The target was an ATP-dependent DNA ligase from Nonomuraea, or possibly a single domain of it.

Target sequence: MKNLTAREIVVGGWKPGKGRRSGGIGSLVMGVFTPDGLTYVGHVGTGFTDADLEELHDLLGPLEVGHSPFTHPVPWRNRWVRPDLVGEVAYTMWTDERRLRHPVWRRLRPDKLPAEVTL

Starting binder, a 70-residue miniprotein: MLEDISKYRAISMKLENGSSKYRPKSVDEVFKDAKFSELYLSKKPNKNGIYKGKVKDSKGNIYTGYFYKL

The predicted pose of the binder on its target:
């Protein structure tokens, strides 16, 4: 049984792909806004077309910042960006740790403001 | 095509001849400062509704970037 839900997320960073360093994105660091600020909800590393990755690379470059935009520590070594991009992911459920389980990238949502992306 | 800048949101921009490593201001701050500039966009957006384009700020600096029609 497939039960996929879609939701908006804010891109707060990215992690380079393993084994391929052609300036490639391996995954995106996802967040949502809570009263405490930008809350990490997981990494999404699948669902991208080659065109998606090229577009994201172009969009994220100018947004890069030297520190995490997330309120709490985020796992892994990540490149951080201003949280100005909103995307849509599909996922199966929220975990008990407030992560999106099995996230799959769907599309950018330039029609959405980051501040609108909450729980 | 010359567009009304107030009808667009800048998603990402960089100085046309600048280093990609240098990001002194947020996209929103740059776009606000360019409110007297000319916005030139590609004729059609991509599948996500995003236009490629150029904007010139009040000091004559040219930025290339990505824009969404509000």
């Amino acid at each position: 049984m497939k039960n996929l839900t879609a939701r908006e997320i804010v891109v707060g960073g990215w992690k380079p792909g393993k084994g391929r360093r052609s300036g490639g994105i391996g995954s995106l660091v996802m967040g949502v806004f809570t009263p405490d600020g930008l809350t990490y909800v997981g990494h999404v590393g699948t669902g991208f077309t080659d065109a998606d990755l090229e577009e994201l690379h172009d969009l994220l470059g100018p947004l890069e910042v030297g520190h995490s935009p997330f309120t709490h520590p985020v796992p892994w070594r990540n490149r951080w960006v201003r949280p100005d991009l909103v995307g849509e992911v599909a996922y199966t459920m929220w975990t008990d740790e407030r992560r999106l389980r099995h996230p799959v990238w769907r599309r950018l949502r330039p029609d959405k403001l980051p501040a609108e992306v909450t729980l | 095509m010359l567009e009304d800048i107030s009808k667009y949101r800048a998603i990402s921009m960089k100085l046309e001849n600048g280093s990609s490593k240098y990001r002194p201001k947020s996209v929103d701050e740059v776009f606000k400062d360019a409110k007297f500039s000319e916005l030139y966009l590609s004729k059609k957006p991509n599948k996500n509704g995003i236009y490629k384009g150029k904007v010139k700020d009040s000091k004559g600096n040219i930025y290339t970037g990505y824009f969404y029609k509000l």

The site comprised a helical stretch of the target bearing E55, D58, L59 and P62, together with nearby loops, including the one from P110 to L113. All structures and binding effects described here were computed, and none was measured.

At the start, the binder's first strand presented R9, I11, S12 and K14 to this surface. Binder I50 and Y68 lay against target P110, binder Y66 met target D58 and L59, and binder N46 and N48 hydrogen-bonded to target E55. Each step made one or two substitutions in the running best.

The first step put K21E in a binder loop, and predicted binding rose sharply over the starting design. The lysine had made no steady contact, whereas E21 hydrogen-bonded through its backbone to target R82. Binder Y22 and V27 also settled against target H67 and R82, respectively, and binder R9 gained a bond to the target's D111 backbone. Since the new bond at position 21 used the main chain, the charge reversal may have helped by changing how the loop sat. K21E was carried forward.

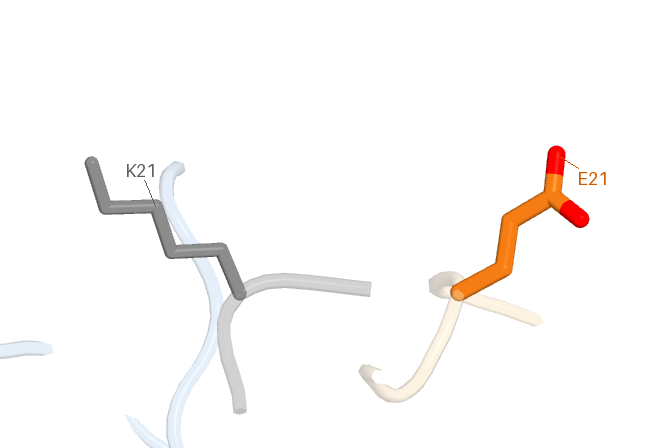
K21E, with the earlier binder overlaid on the new pose, the old side chain gray and the new one orange; target residues, blue in these close-ups, are too distant to appear here. These views use one predicted model apiece and draw its polar contacts as dashes; the discussion ignores those that don't recur across predictions.

For R9V with K25E, the modelled consequence was much weaker binding. Binder R9 had bonded to the backbone of target P110 and D111 and rested on L113, while the backbone of binder K25 had bonded to target R82. The variant could not be placed reliably. Valine has neither arginine's reach nor its hydrogen-bond donors, a plausible cause, although K25E may have contributed.

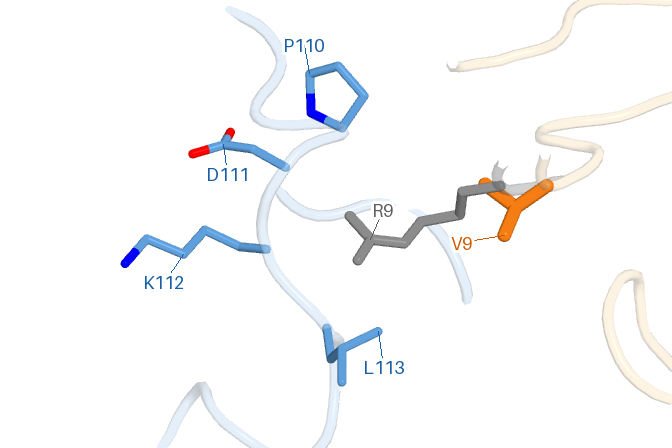
R9V beside target P110, D111, K112 and L113.

With S20A and S26D, the binder was predicted to hold the target far less firmly, and no convincing pose emerged. Binder S20 had hydrogen-bonded to the backbone of target P62, and binder S26 had only grazed target R82 and D84. Alanine removed a hydroxyl and aspartate may have brought negative charge near D84, so either could have been responsible.

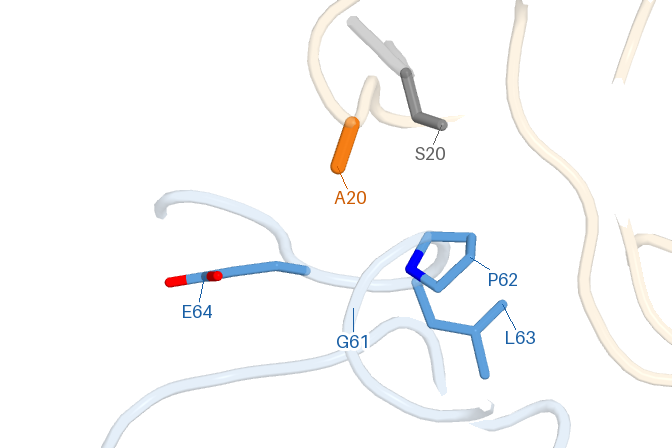
S20A, overlaid on the earlier design's pose, with target G61, P62, L63 and E64.

N48D on the binder took predicted binding down against the running best. The loop asparagine had hydrogen-bonded to target E55; aspartate instead placed a like charge beside it. The pose shifted, with D48 meeting target R107 and L108 and bonding to the L108 backbone. Other contacts formed, but binder R9 lost target D111 and L113, and binder Y22 lost target H67. Repulsion from E55 probably prompted the rearrangement.

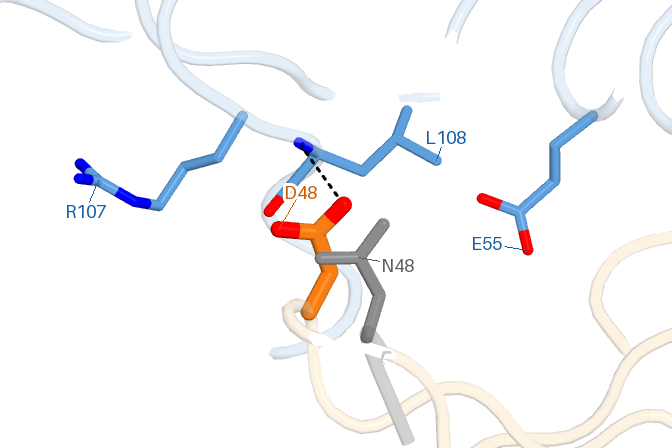
N48D with target E55, R107 and L108.

Next came K14Y with Y22K, for which computed binding worsened greatly. Tyrosine at binder position 14 lay on target P62 as lysine had, but K22 found no lasting replacement for the old ring's contact with target H67. Binder V27 also came away from target R82 and D84, and binder R9 from target D111. The damage could not be assigned to one substitution.

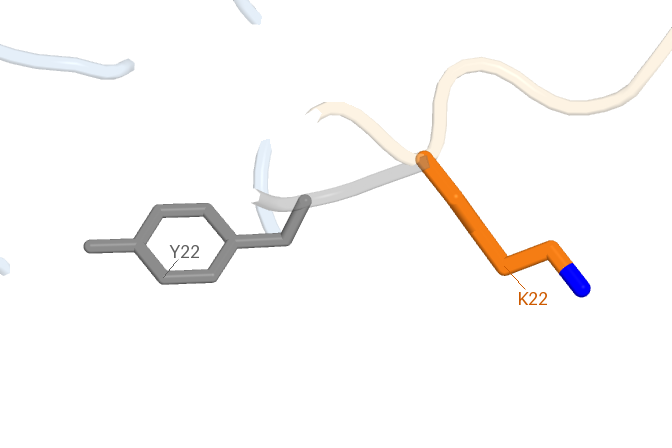
Y22K, with the earlier binder overlaid on the new pose and no target residue near enough to draw.

With N48V, the binder was expected to grip less firmly. Valine made nonpolar contacts with target L108 and P110 but could not keep the hydrogen bond to target E55. Together with N48D, this suggested that the neutral amide mattered because it could donate a bond to that carboxylate.

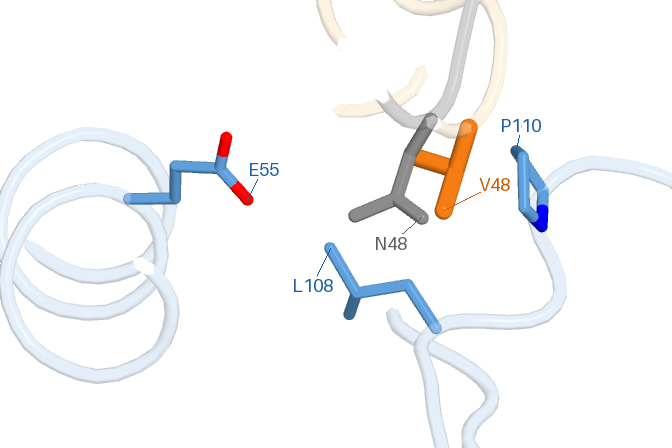
N48V with target E55, L108 and P110.

Y68N, in the binder's fourth strand, sent predicted binding far below the running best and left the pose uncertain. The tyrosine had covered target P110 and D111. Aromatic rings pack well against proline, and the small, polar asparagine presumably could not supply that surface.

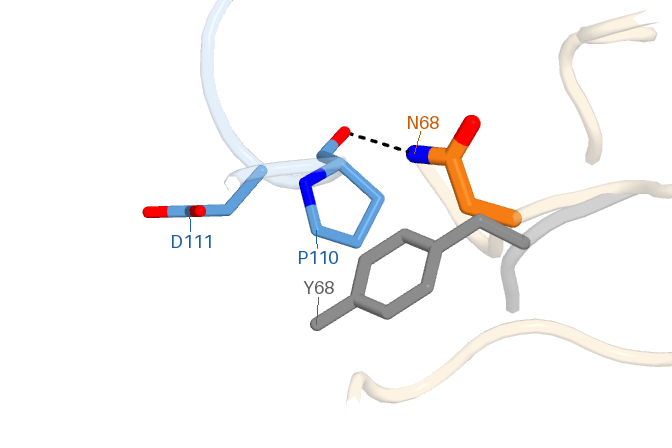
Y68N beside target P110 and D111.

The pair R23L and Y66F improved modelled binding. At binder loop position 23, leucine only brushed target R82, as arginine had. F66 kept the tyrosine's packing on target D58 and L59, and binder Y22 moved from target H67 to V65. The hydroxyl at position 66 thus appeared dispensable, and removing a positive charge near R82 may have helped, but the contacts did not settle which mattered. Both substitutions were kept.

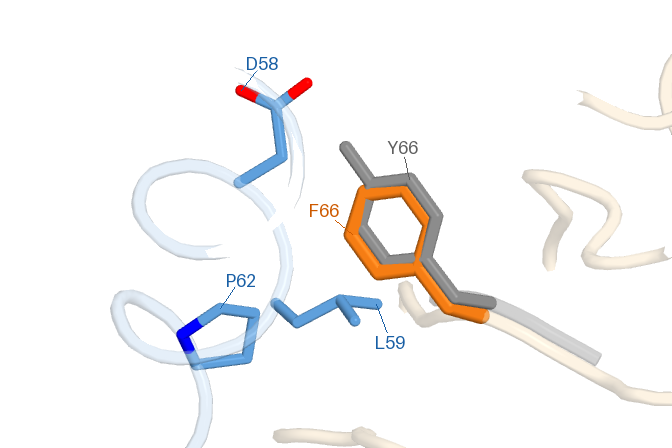
Y66F with target D58, L59 and P62.

With I11V and A34L, the binder was predicted to hold the target more firmly. V11 still lay on target P110, and position 34, in the binder's first helix, had no steady target contact before or after. The contacts changed in the binder's loop: the backbone bond to target R82 passed from E21 to S20, and E21 now packed on target V65 and bonded to the target's G66 backbone. Binder S20 and Y22 gave up packing on target L63 and V65, respectively. Any benefit was probably indirect, and both substitutions stayed in the running best.

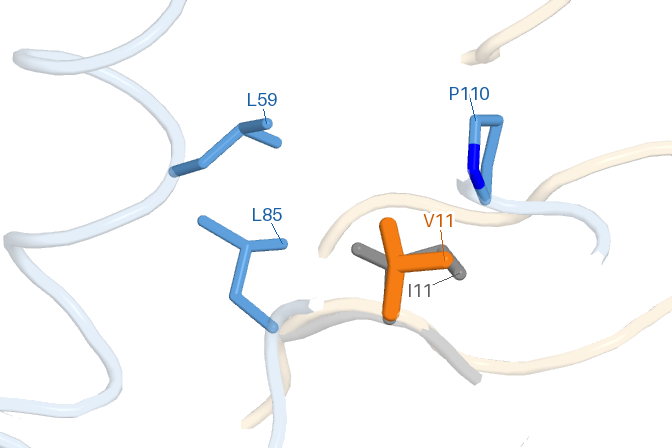
I11V with target L59, L85 and P110.

K14F on the binder brought a steep fall in predicted binding. Phenylalanine rested on target P62 just as lysine had, and the one loss was between binder I50 and target L59. The contacts did little to explain so large an effect.

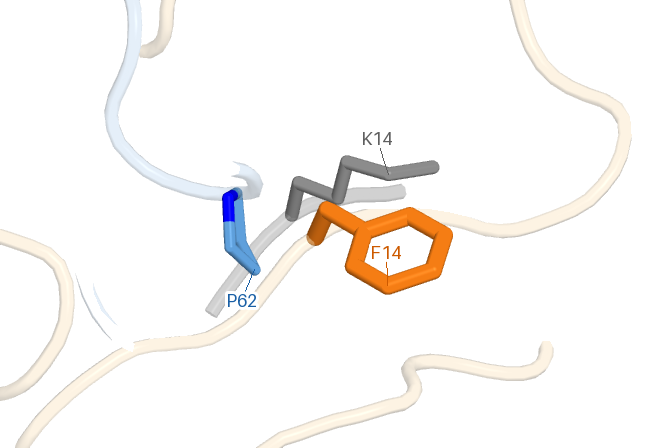
K14F beside target P62.

For S12R, computed binding worsened greatly, and the model found no dependable placement. The serine, in the binder's first strand, had bonded to the backbone of target L59 while fitting against L59 and L63. So close an approach probably left too little room for arginine.

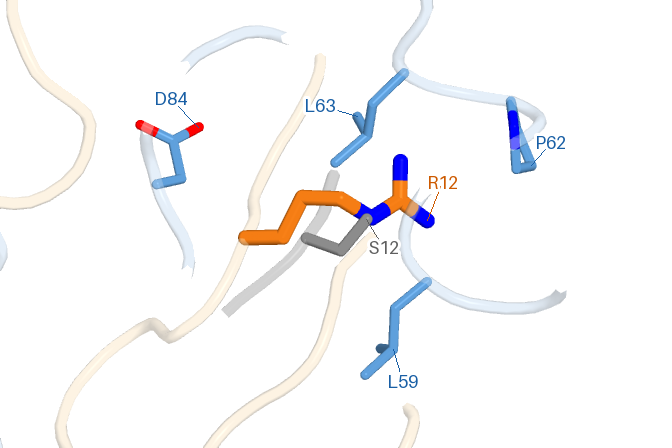
S12R with target L59, P62, L63 and D84.

With S12M and K14L, the expected hold was far weaker. Methionine touched target P62 and L63 but lost the serine's bond to L59, while binder L14 stayed on target P62. Binder R9, L23 and V27 lost contacts with target D111, R82 and L63, respectively. Extra bulk at position 12 may have displaced the binder, though K14L could share the blame.

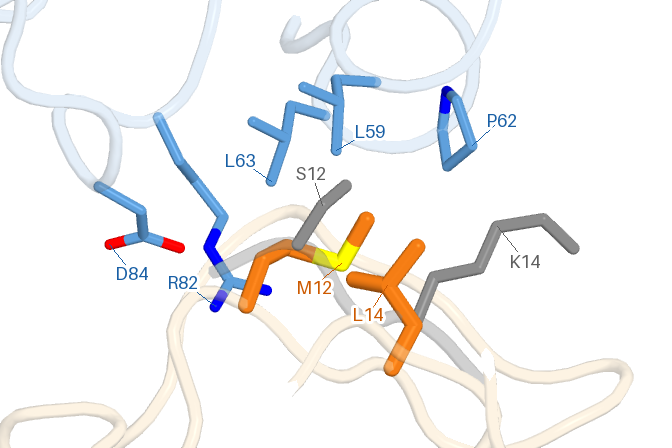
S12M and K14L with target L59, P62, L63, R82 and D84.

E21K with V27S put predicted binding well below the running best. Binder E21 had packed on target V65 and H67 and bonded to H67 and the G66 backbone; lysine kept none of this. In the binder's helix, S27 bonded to target R82 and D84 but gave up valine's packing on L63 and D84. Binder M13 gained a backbone bond to target R82 as binder S20 and L23 lost theirs. The result agreed with the earlier preference for glutamate at position 21, without isolating it.

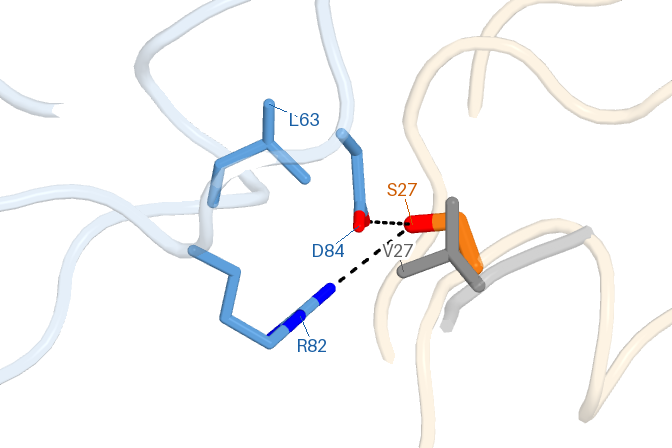
V27S with target L63, R82 and D84.

The modelled consequence of M13V was also a large drop in binding. The methionine, in the binder's first strand, had scarcely reached target P62 and L63. Valine gained a backbone bond to target R82, but binder V11 left target P110, and binder S20 lost its bonds to target P62 and R82. Methionine may therefore have helped to position its neighbours.

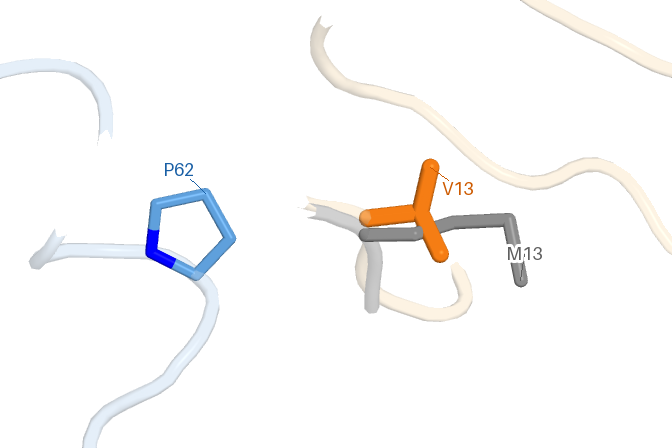
M13V beside target P62.

With R9G and S12K, the binder was predicted to hold far less firmly and had no credible pose. Glycine removed the side chain that had reached target P110, D111 and L113, and lysine put a long chain where serine had fitted against target L59 and L63. Either might have sufficed.

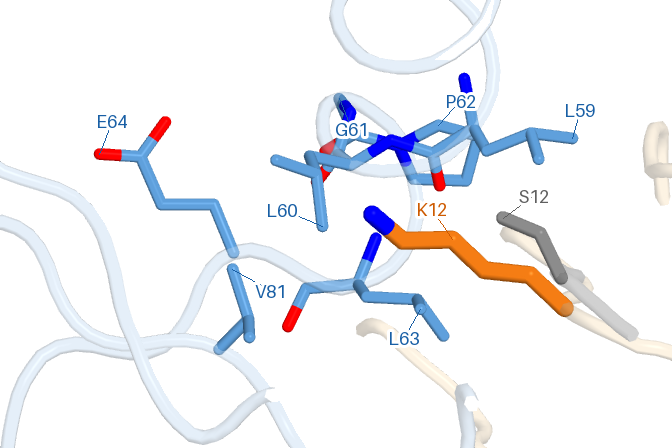
S12K, overlaid on the earlier design's pose, with target L59 through E64 and V81.

S12L with Y68R drove predicted binding sharply down, again without a reliable placement. Leucine could not reproduce serine's hydroxyl bond to the target's L59 backbone, and arginine replaced the aromatic ring on target P110 and D111. Their separate costs remained unknown.

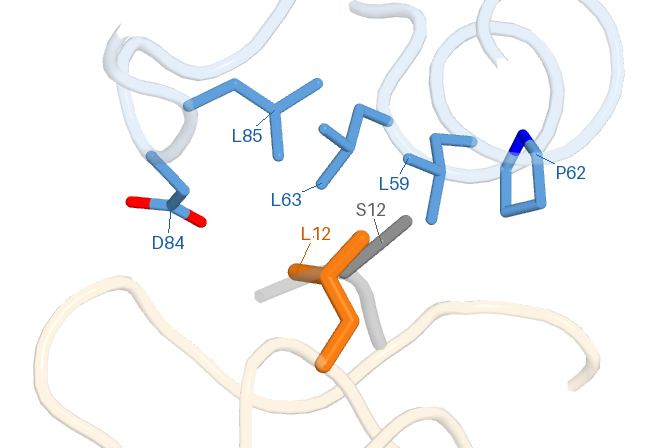
S12L with target L59, P62, L63, D84 and L85.

For V11T with V27Y, computed binding worsened greatly. Threonine, similar in shape to valine but polar, only skimmed target P110 and its neighbours. Binder Y27 packed on target L63, R82 and D84 and bonded to the P62 backbone, but lacked valine's backbone bond to D84. Binder S20 lost its own bond to target P62, and binder N48 its packing on target E55. The larger ring may have crowded the loop, although weaker packing at position 11 was equally plausible.

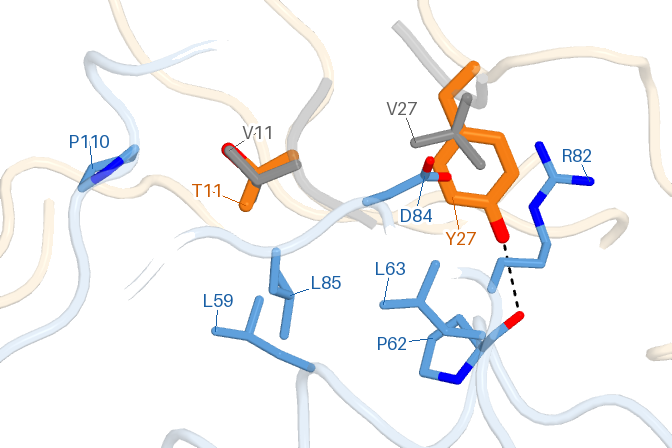
V27Y and V11T with target L59, P62, L63, R82, D84, L85 and P110.

With K14I and S20T, the predicted hold was less firm. Binder I14 remained on target P62, but T20 lost both of serine's bonds, to target P62 and R82, and merely brushed E64. Binder E21 let go of target H67, and binder V11 moved from target P110 to L59. Threonine's extra methyl may have disturbed the loop, though K14I could also have contributed.

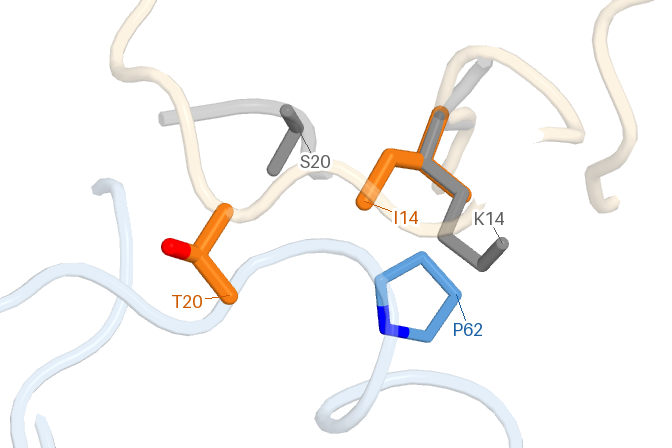
S20T and K14I beside target P62, with the earlier binder overlaid on the new pose.

The best design overall carried I11V, K21E, R23L, A34L and Y66F. It was predicted to bind far better than the starting design, with a confidently modelled interface.

Final sequence: MLEDISKYRAVSMKLENGSSEYLPKSVDEVFKDLKFSELYLSKKPNKNGIYKGKVKDSKGNIYTGFFYKL

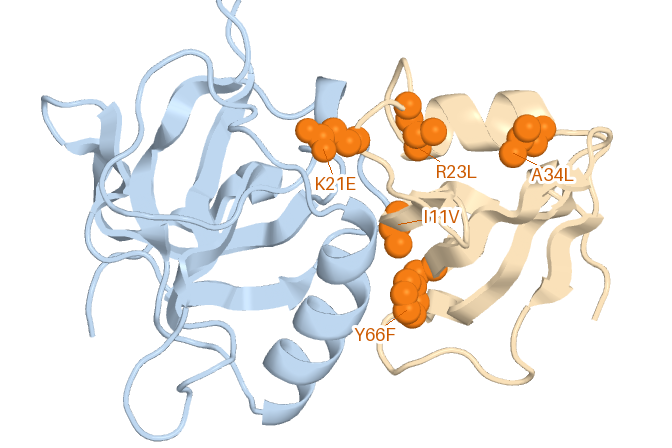
The final complex, with the target pale blue, the binder pale orange and the side chains that differ from the start shown as orange spheres.

For this target, the predictions favored nonpolar cover for its L59 and P110, supplied by binder V11, I50 and the aromatic F66 and Y68, with binder R9 reaching the backbone of the P110 loop. They favored a small hydrogen-bond donor at binder position 12, against target L59, and a neutral amide at position 48, facing target E55. Binder N46 and K47 added a hydrogen bond to target E55 and a salt bridge to target D52, though neither was varied.

Along the target's P62 to H67 stretch and its R82 and D84, the preferred binder had serine at 20, glutamate at 21 and a compact valine at 27, with loop backbone bonds to R82. M13 and K14 were best left alone, despite their modest contacts. The predictions argued against bulk at binder position 12, an acid beside target E55, lysine at binder position 21, loss of the ring at 68 and, on the evidence of paired substitutions only, shortening R9.